The target is a bacterial thioredoxin: MEKISLADLDQKLLSSTFVILDFSSPGCAPCQKIAQGLPALLAELHPAAITAYEVDITREALIASRFFVLGVPTLILFKEGLEIGRFNSLPKTDTIKRLLS

The starting antibody Fv, numbered sequentially along each chain: VH: QVQLQESGPGLVKPSETLSLTCTVSGGSISGSVWSWIRQPPGKGLEWIGYINYLGRTKYNPSLKSRVTISVDTSKKQFSLKLSSVTAADTAVYYCARVNFLGPGPGLDIWGQGTMVTVSS VL: QSALTQPASVSGSPGQSITISCTGTSSDVGDYNYVSWYQQHPGKAPKFMIYDDSKRASGVSNRFSGSKSGNTASLTISGLQAEDEADYYCSSDTSTTPFAFGGGTKLTVL

Computed backbone of the complex, before any changes:
Amino acid sequence: MEKISLADLDQKLLSSTFVILDFSSPGCAPCQKIAQGLPALLAELHPAAITAYEVDITREALIASRFFVLGVPTLILFKEGLEIGRFNSLPKTDTIKRLLS
Amino acid sequence: QVQLQESGPGLVKPSETLSLTCTVSGGSISGSVWSWIRQPPGKGLEWIGYINYLGRTKYNPSLKSRVTISVDTSKKQFSLKLSSVTAADTAVYYCARVNFLGPGPGLDIWGQGTMVTVSS
Amino acid sequence: QSALTQPASVSGSPGQSITISCTGTSSDVGDYNYVSWYQQHPGKAPKFMIYDDSKRASGVSNRFSGSKSGNTASLTISGLQAEDEADYYCSSDTSTTPFAFGGGTKLTVL
């Protein structure tokens, strides 16, 4: 999963109709579980154009501050650059599908 | 190294607006989240709200209708306005930095606090 | 009414260990609701002591330790000293506020 920096953030948030930012830190076991399960979730959503990026909060403090990410794991779902959902665990496919509609 | 200092009037009349400024020295205002907290005399701590370097805010739902927090990054300041105050708003007001570079947040640097009394 | 419950007071003698509890629901004090602890002496601002449940802030003595089990976070002070006499607050990120504070615990050193 591609990592992003502040310099790329605005462009990447508009890289697809839907974007997921996966906020993590090194050594975070729950973060690793989300990273392992996210590809399968995206495959189940396949007709939707969703791109996922990883944000390391220990390296990207300005991105974390921008979105008020106060802890990890945090997933944020964007539509056309606007936040439409936020989760502290890997959401069920149906939860995401309702937000995409 | 980073230091915070509250300033503003210590006495406010009922129904008026409480207005405070926090000045940040020894560091940048960007890359952090900046918070206001209050403590009525003899009581516990209550989180008021916070703001980031882009001016985005989040407020305690109990105060949201009366609170405005703003930021001036060039002056390294952020401010609190609390409208329609009553005696219940008498408190020591603190500004603090939100530390969120680890898995969870914390208020790692605090100002000294300023007492605001709401009285006729 | 606080979402986090702390005892109103605890006491101990110099040299003893004491523990201050902070209890909430699983959505307030659970695996992903990190707890921080603050010490406040009378007339002073709170001091950042513990974050991420168990990590000591810079300059904090190793006599202070934090832990969490189930829905209860704990601050333990070993080798109790007179200057430890203060109010102690826990805080966690909840669904409604990012800093829900406990009601505070007054520690008295006898």

All structures and outcomes described here are model predictions, and none comes from an experiment.

## Round 1: VH I51Y

The substitution VH I51Y puts an aromatic ring in CDR-H2. The starting design, our first incumbent, cannot be placed reliably on the target, so I51 has no assignable contacts. The predicted affinity of the variant trails that of the incumbent. Its placement is also uncertain, leaving no contacts to explain the decline.

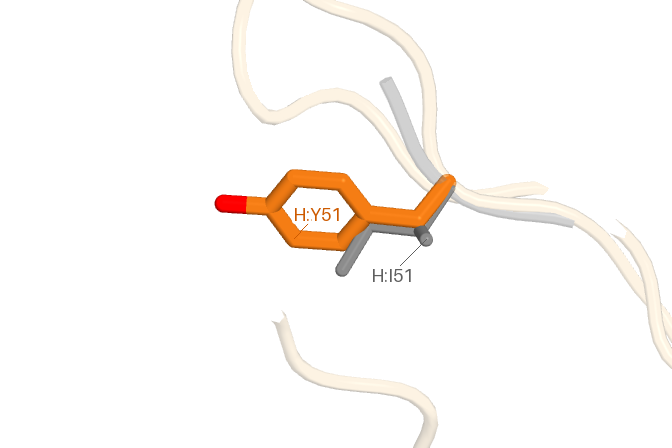
VH I51Y, with the old binder overlaid on the new pose, the old side chain gray and the new one orange; no target residue (blue in these close-ups) is near enough to draw. These views use one predicted model apiece and draw its polar contacts as dashes; the text follows the consensus of the predictions, so the two can differ.

## Round 2: VH N52Y

Next door, VH N52Y trades a small amide, likewise without known contacts, for a large ring. The model suggests that this binder may well hold the target less avidly. There is still no dependable binding geometry from which to infer a reason, and the starting design stays.

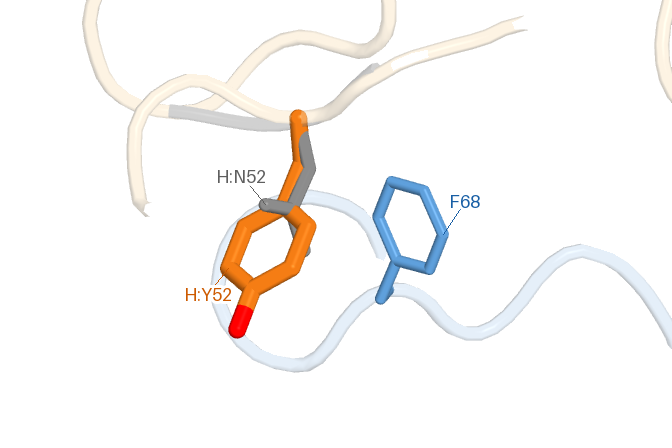
VH N52Y near target F68, with the old binder overlaid on the new pose.

## Round 3: VH P103I

VH P103I replaces a CDR-H3 proline whose partners, if any, are unknown. With it applied, predicted binding is enhanced, and the variant becomes the incumbent.

A credible complex now emerges, in which VH I103 rests against V72 in a target loop and forms a main-chain hydrogen bond with it. Proline has no amide hydrogen to donate and restricts backbone shape. Isoleucine probably frees the chain to pair with the target while offering a hydrophobic surface to the valine.

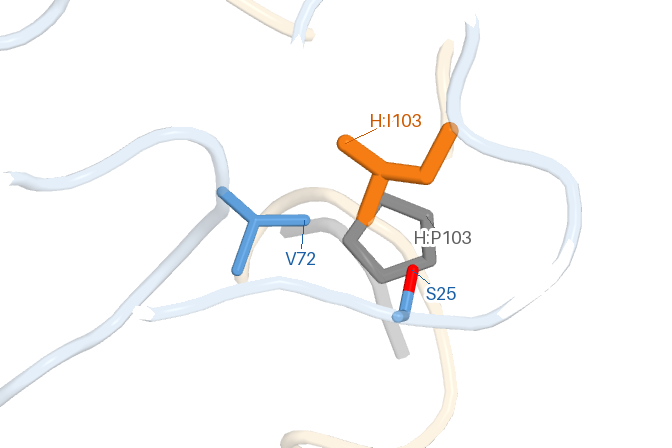
VH P103I with target S25 and V72.

## Round 4: VH F100I/VL N33H

This round combines VH F100I/VL N33H. In CDR-H3, F100 lies against target S65, V69 and L70, while N33 in CDR-L1 has no lasting contact. The variant is predicted to engage the target far more strongly than the incumbent, and both substitutions are kept.

VH I100 now meets target I57 and L70, and VH V98 also reaches L70. VL H33 stays out of steady contact. A compact, branched side chain may fit this hydrophobic patch better than a flat ring, but the two changes arrive together and neither can claim the gain alone.

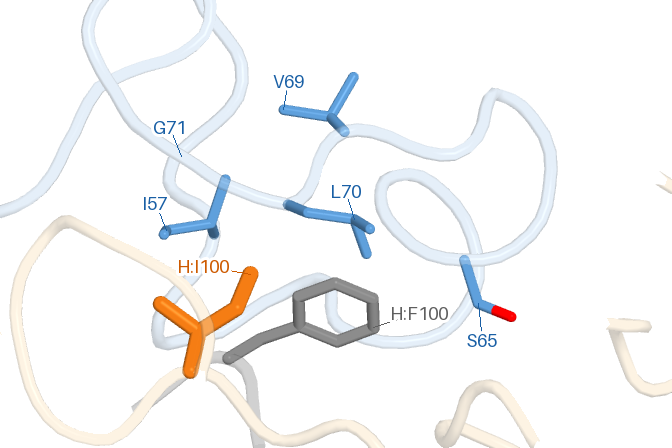
VH F100I among target I57, S65, V69, L70 and G71.

## Round 5: VH S30V/V98W

VH S30V/V98W enlarges S30 in CDR-H1, which grazes target L62, and V98 in CDR-H3, which leans on target L70. In a word, the prediction is worse.

Both new side chains pack against those same leucines. VH I100 gains target A64, and VL Y34 reaches target G71 and the backbone of P73. However, VH I100 leaves L70, and the hydrogen bonds from VH R56 to target R66 and from VH I103 to target V72 disappear. The added bulk seems to shift the interface, though either substitution could be responsible.

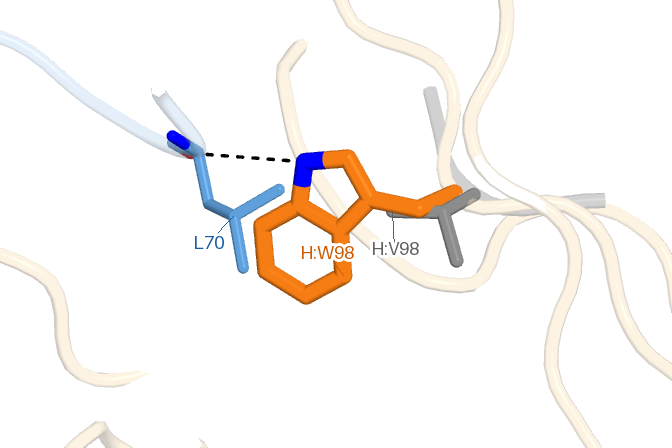
VH V98W beside target L70.

## Round 6: VH R56I/G104A

The next pair is VH R56I/G104A. R56 in CDR-H2 lies against target F68 and hydrogen-bonds to the backbone of target R66, despite their like charges. G104 in CDR-H3 only brushes target L70 and G71. The computed affinity falls far short of the incumbent's.

The variant cannot be docked with confidence. Isoleucine removes the charge repulsion but cannot make a side-chain hydrogen bond, and alanine may restrict a turn that needs glycine. Either could account for the loss.

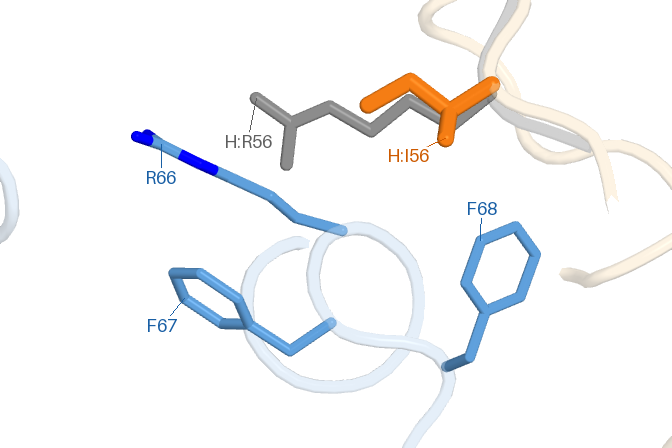
VH R56I with target R66, F67 and F68.

## Round 7: VH I100P/I103V

VH I100P/I103V alters the isoleucine that meets target I57 and L70 and the one paired with target V72. According to the model, this binder may well bind much less avidly.

VH P100 only skims target I57, and VH V103 skims G71 and V72 without the main-chain bond. VL Y32 loses target P30 and P73, and VL Y34 loses its hydrogen bond to the V72 backbone. Shorter side chains and a stiffer CDR-H3 plausibly loosen the fit of both chains.

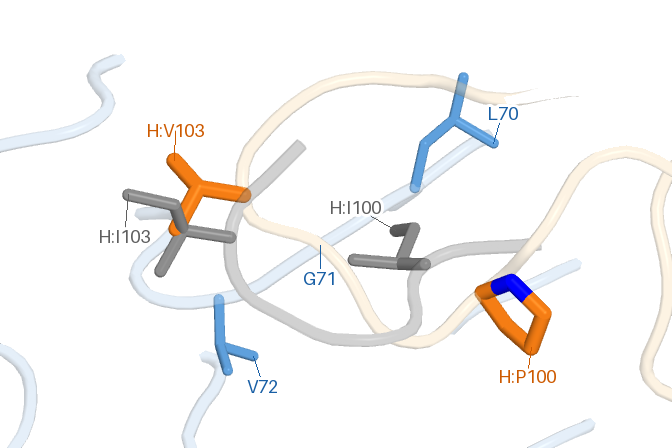
VH I100P/I103V with target L70, G71 and V72, the old binder overlaid on the new pose.

## Round 8: VH G31E

VH G31E adds an acidic side chain to CDR-H1, where glycine sits lightly against the target helix at A61, L62 and S65. With it applied, binding is expected to be reduced.

VH E31 packs against target L62 and VH I100 gains S65, but I100 loses target I57, and VH V33 and V98 lose L70. These uncharged helix residues offer the carboxylate no ionic partner, and making room for it may displace the binder.

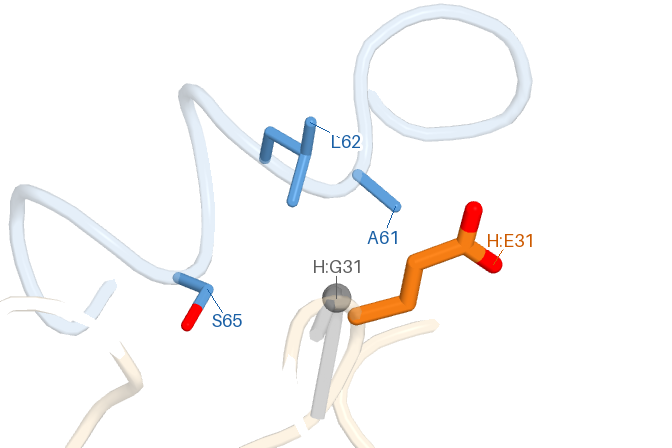
VH G31E facing target A61, L62 and S65.

## Round 9: VH G31D

VH G31D tries the shorter acid at the same glycine, beside target A61, L62 and S65. This variant is predicted to engage the target less strongly than the incumbent.

VH D31 makes only glancing contact with A61 and L62, and VH V98 again leaves target L70. Shortening the acid does not restore the predicted binding, so the cost could lie in the charge or simply in giving up glycine.

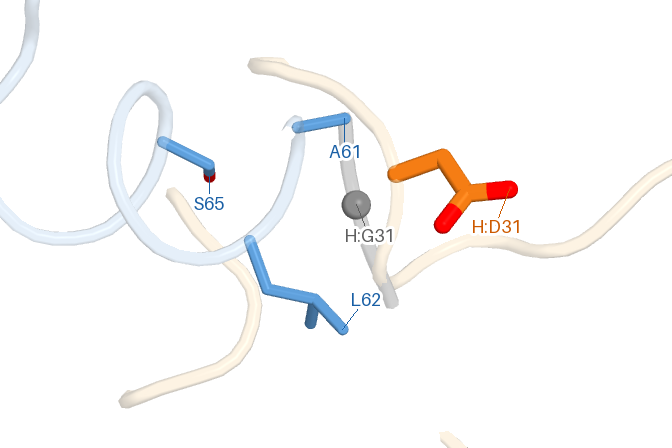
VH G31D facing target A61, L62 and S65.

## Round 10: VH G104A/VL Y32F

In VH G104A/VL Y32F, the glycine is the one that brushes target L70 and G71, and the CDR-L1 tyrosine lies against target P30, P73, N88 and S89. Put briefly, the prediction is much worse.

VL F32 holds no steady contact, and VH A104 merely grazes L70. VH G102 gains a main-chain bond with target V72, but VL Y34 loses its bond to that residue and VH V33 leaves target S65. The tyrosine hydroxyl may help seat the ring, although G104A, shared with round 6, is an equally plausible cause.

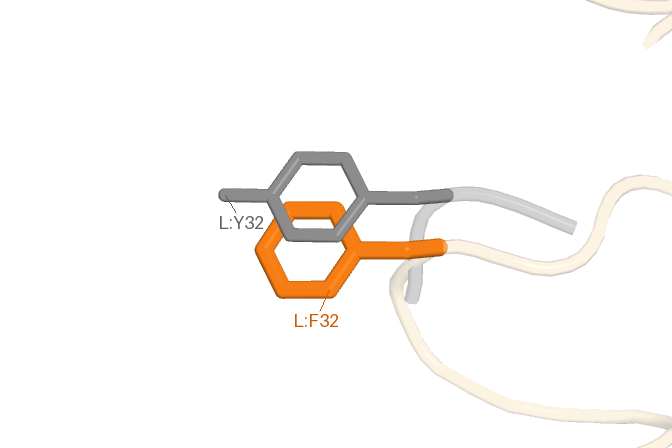
VL Y32F, with the old binder overlaid on the new pose and no target residue near enough to draw.

## Round 11: VH I100M

VH I100M puts a longer, unbranched side chain where isoleucine meets target I57 and L70. The modelled affinity is below that of the incumbent.

VH M100 keeps L70 but exchanges I57 for target A64 and S65. VL Y32 loses target P73, and VL Y34 loses its bond to the backbone of target V72. Hydrophobicity alone appears insufficient here: the shape of isoleucine may help position the rest of the binder.

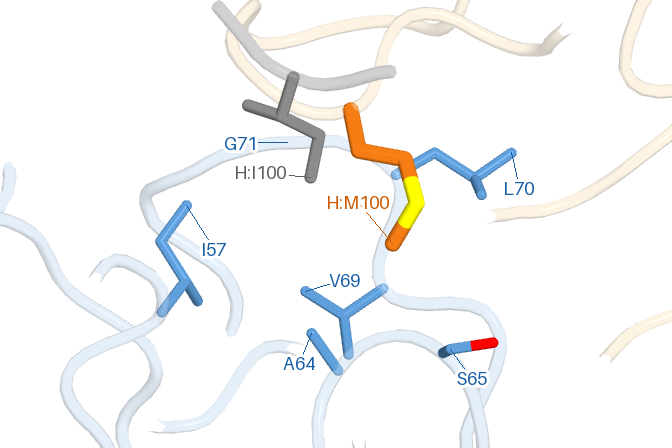
VH I100M among target I57, A64, S65, V69, L70 and G71.

## Round 12: VH N52H/VL H33D

VH N52H/VL H33D changes a residue on each chain. N52 hydrogen-bonds to the backbone of target S65 and R66 and lies against S65 and F68, whereas H33 has no stable partner. The model indicates that the binder may well bind far less avidly.

No reliable complex forms. A ring probably cannot reproduce the close fit of asparagine against the helix backbone, which would agree with round 2, but the new VL charge may also contribute.

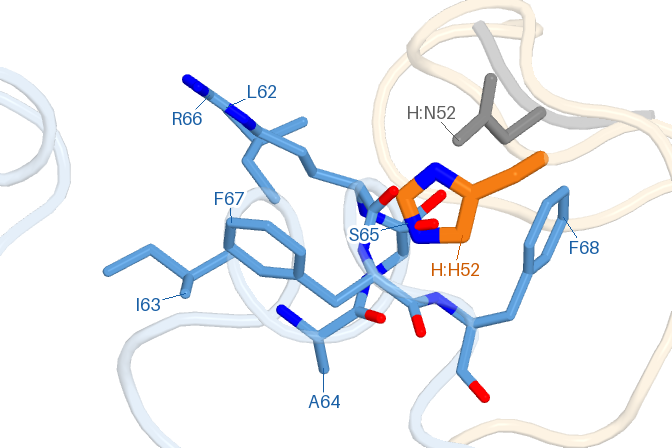
VH N52H beside target L62 through F68, with the variant overlaid on the earlier design's pose.

## Round 13: VH I103M/G104I

VH I103M/G104I replaces the isoleucine paired with target V72 and the glycine skimming target L70 and G71. With both applied, predicted binding is greatly reduced.

VH M103 leaves V72 for target P30, which VL Y32 loses, and VH I104 scarcely reaches L70. VH V98 and I100 also lose target L70 and I57, respectively. The loop seems to be pushed out of register. Every variant replacing G104 so far fares much worse, though always with a second substitution.

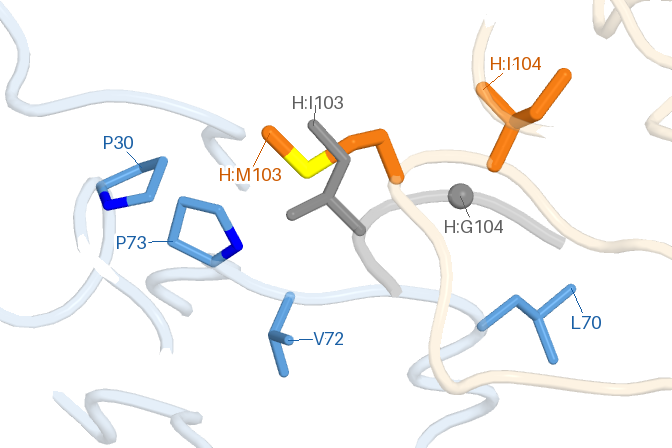
VH I103M/G104I with target P30, L70, V72 and P73, the old binder overlaid on the new pose.

## Round 14: VH P105A

VH P105A removes a CDR-H3 proline that rests on target L70. The variant is predicted to engage the target more strongly, and it becomes the incumbent.

VH A105 still packs against L70 and adds a main-chain hydrogen bond with it. As in round 3, the likely reason is that replacing proline frees the backbone to pair with the target loop. VH V33 and V98 lose L70, so those contacts appear dispensable.

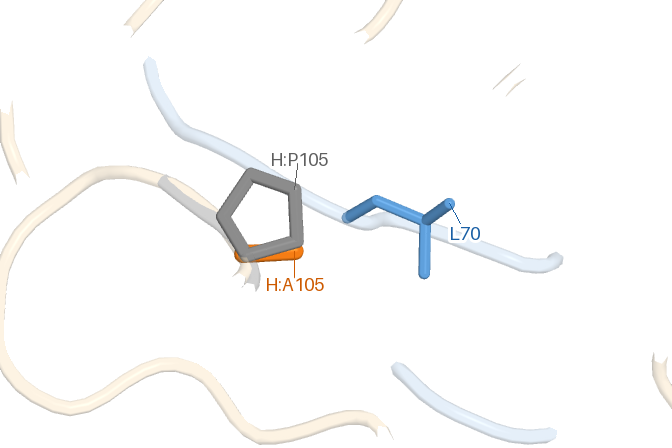
VH P105A beside target L70.

## Round 15: VL G30E

VL G30E adds an acid at a CDR-L1 position with no persistent target contact. In a word, the prediction is neutral. The glutamate finds no steady partner either, which probably explains why so little changes, and the incumbent stays.

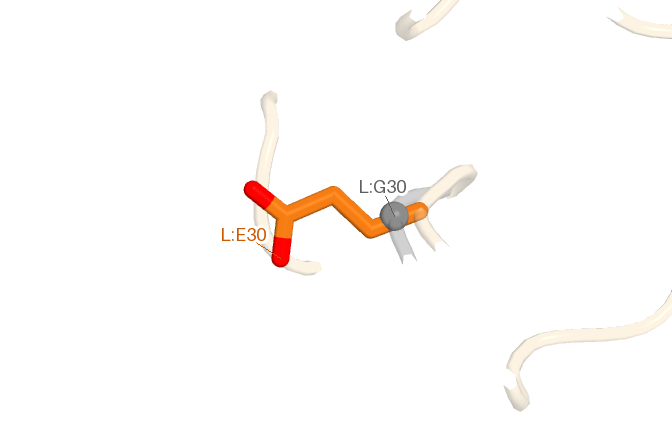
VL G30E, with no target residue near enough to draw.

## Round 16: VL T94I

VL T94I makes a CDR-L3 residue more hydrophobic where threonine has no regular partner on the target. The predicted affinity roughly equals that of the incumbent. VL I94 remains out of steady contact, and although VL P98 now meets target L70, this brings no evident benefit. The substitution is not kept.

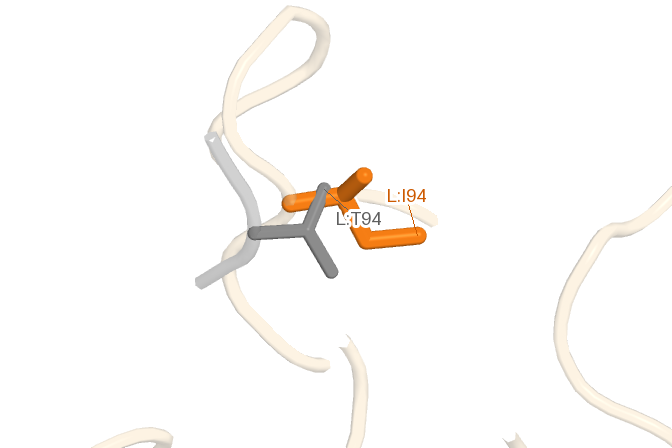
VL T94I, with no target residue near enough to draw.

## What the target wants

The best design is that of round 14, carrying VH F100I/P103I/P105A and VL N33H. Its predicted binding is far better than the starting design's, and its modelled interface is moderately confident.

Its sequence is: VH: QVQLQESGPGLVKPSETLSLTCTVSGGSISGSVWSWIRQPPGKGLEWIGYINYLGRTKYNPSLKSRVTISVDTSKKQFSLKLSSVTAADTAVYYCARVNILGIGAGLDIWGQGTMVTVSS VL: QSALTQPASVSGSPGQSITISCTGTSSDVGDYHYVSWYQQHPGKAPKFMIYDDSKRASGVSNRFSGSKSGNTASLTISGLQAEDEADYYCSSDTSTTPFAFGGGTKLTVL

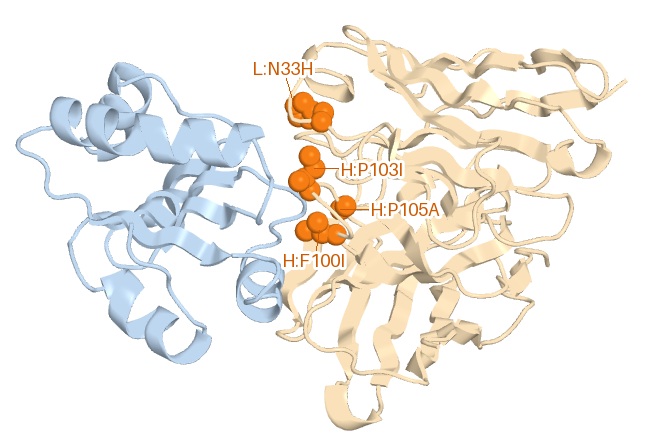
The final complex, with the target pale blue, the binder pale orange and the side chains that differ from the start as orange spheres.

The predictions chiefly favor a CDR-H3 that pairs with the backbone of the target loop at L70 and V72. That means isoleucine at VH 103, packing on target C28 and V72, and alanine at VH 105. They also favor a branched hydrophobic residue at VH 100, with isoleucine bridging target I57 and L70, and probably glycine at VH 104.

Along the target helix, the modelled interface uses hydrogen bonds from VH N52, Y53 and R56 to the backbone at L62, S65 and R66, and from the VH S32 backbone to S65. VH L54 lies against target R66, while VH V33 and Y50 help cover target F68. On the other chain, the predictions favor keeping VL Y32 against target P30, P73 and N88, and VL Y34 bonded to the V72 backbone.

They disfavor proline at VH 103 or 105, methionine at VH 100, acids at VH 31 and tyrosine at VH 51 or 52, the last two positions tried singly only in the starting design. Less certainly, because these changes come in pairs, they argue against extra bulk at VH 98 or 104, proline at VH 100, and replacing VH I103, VH R56 or VL Y32.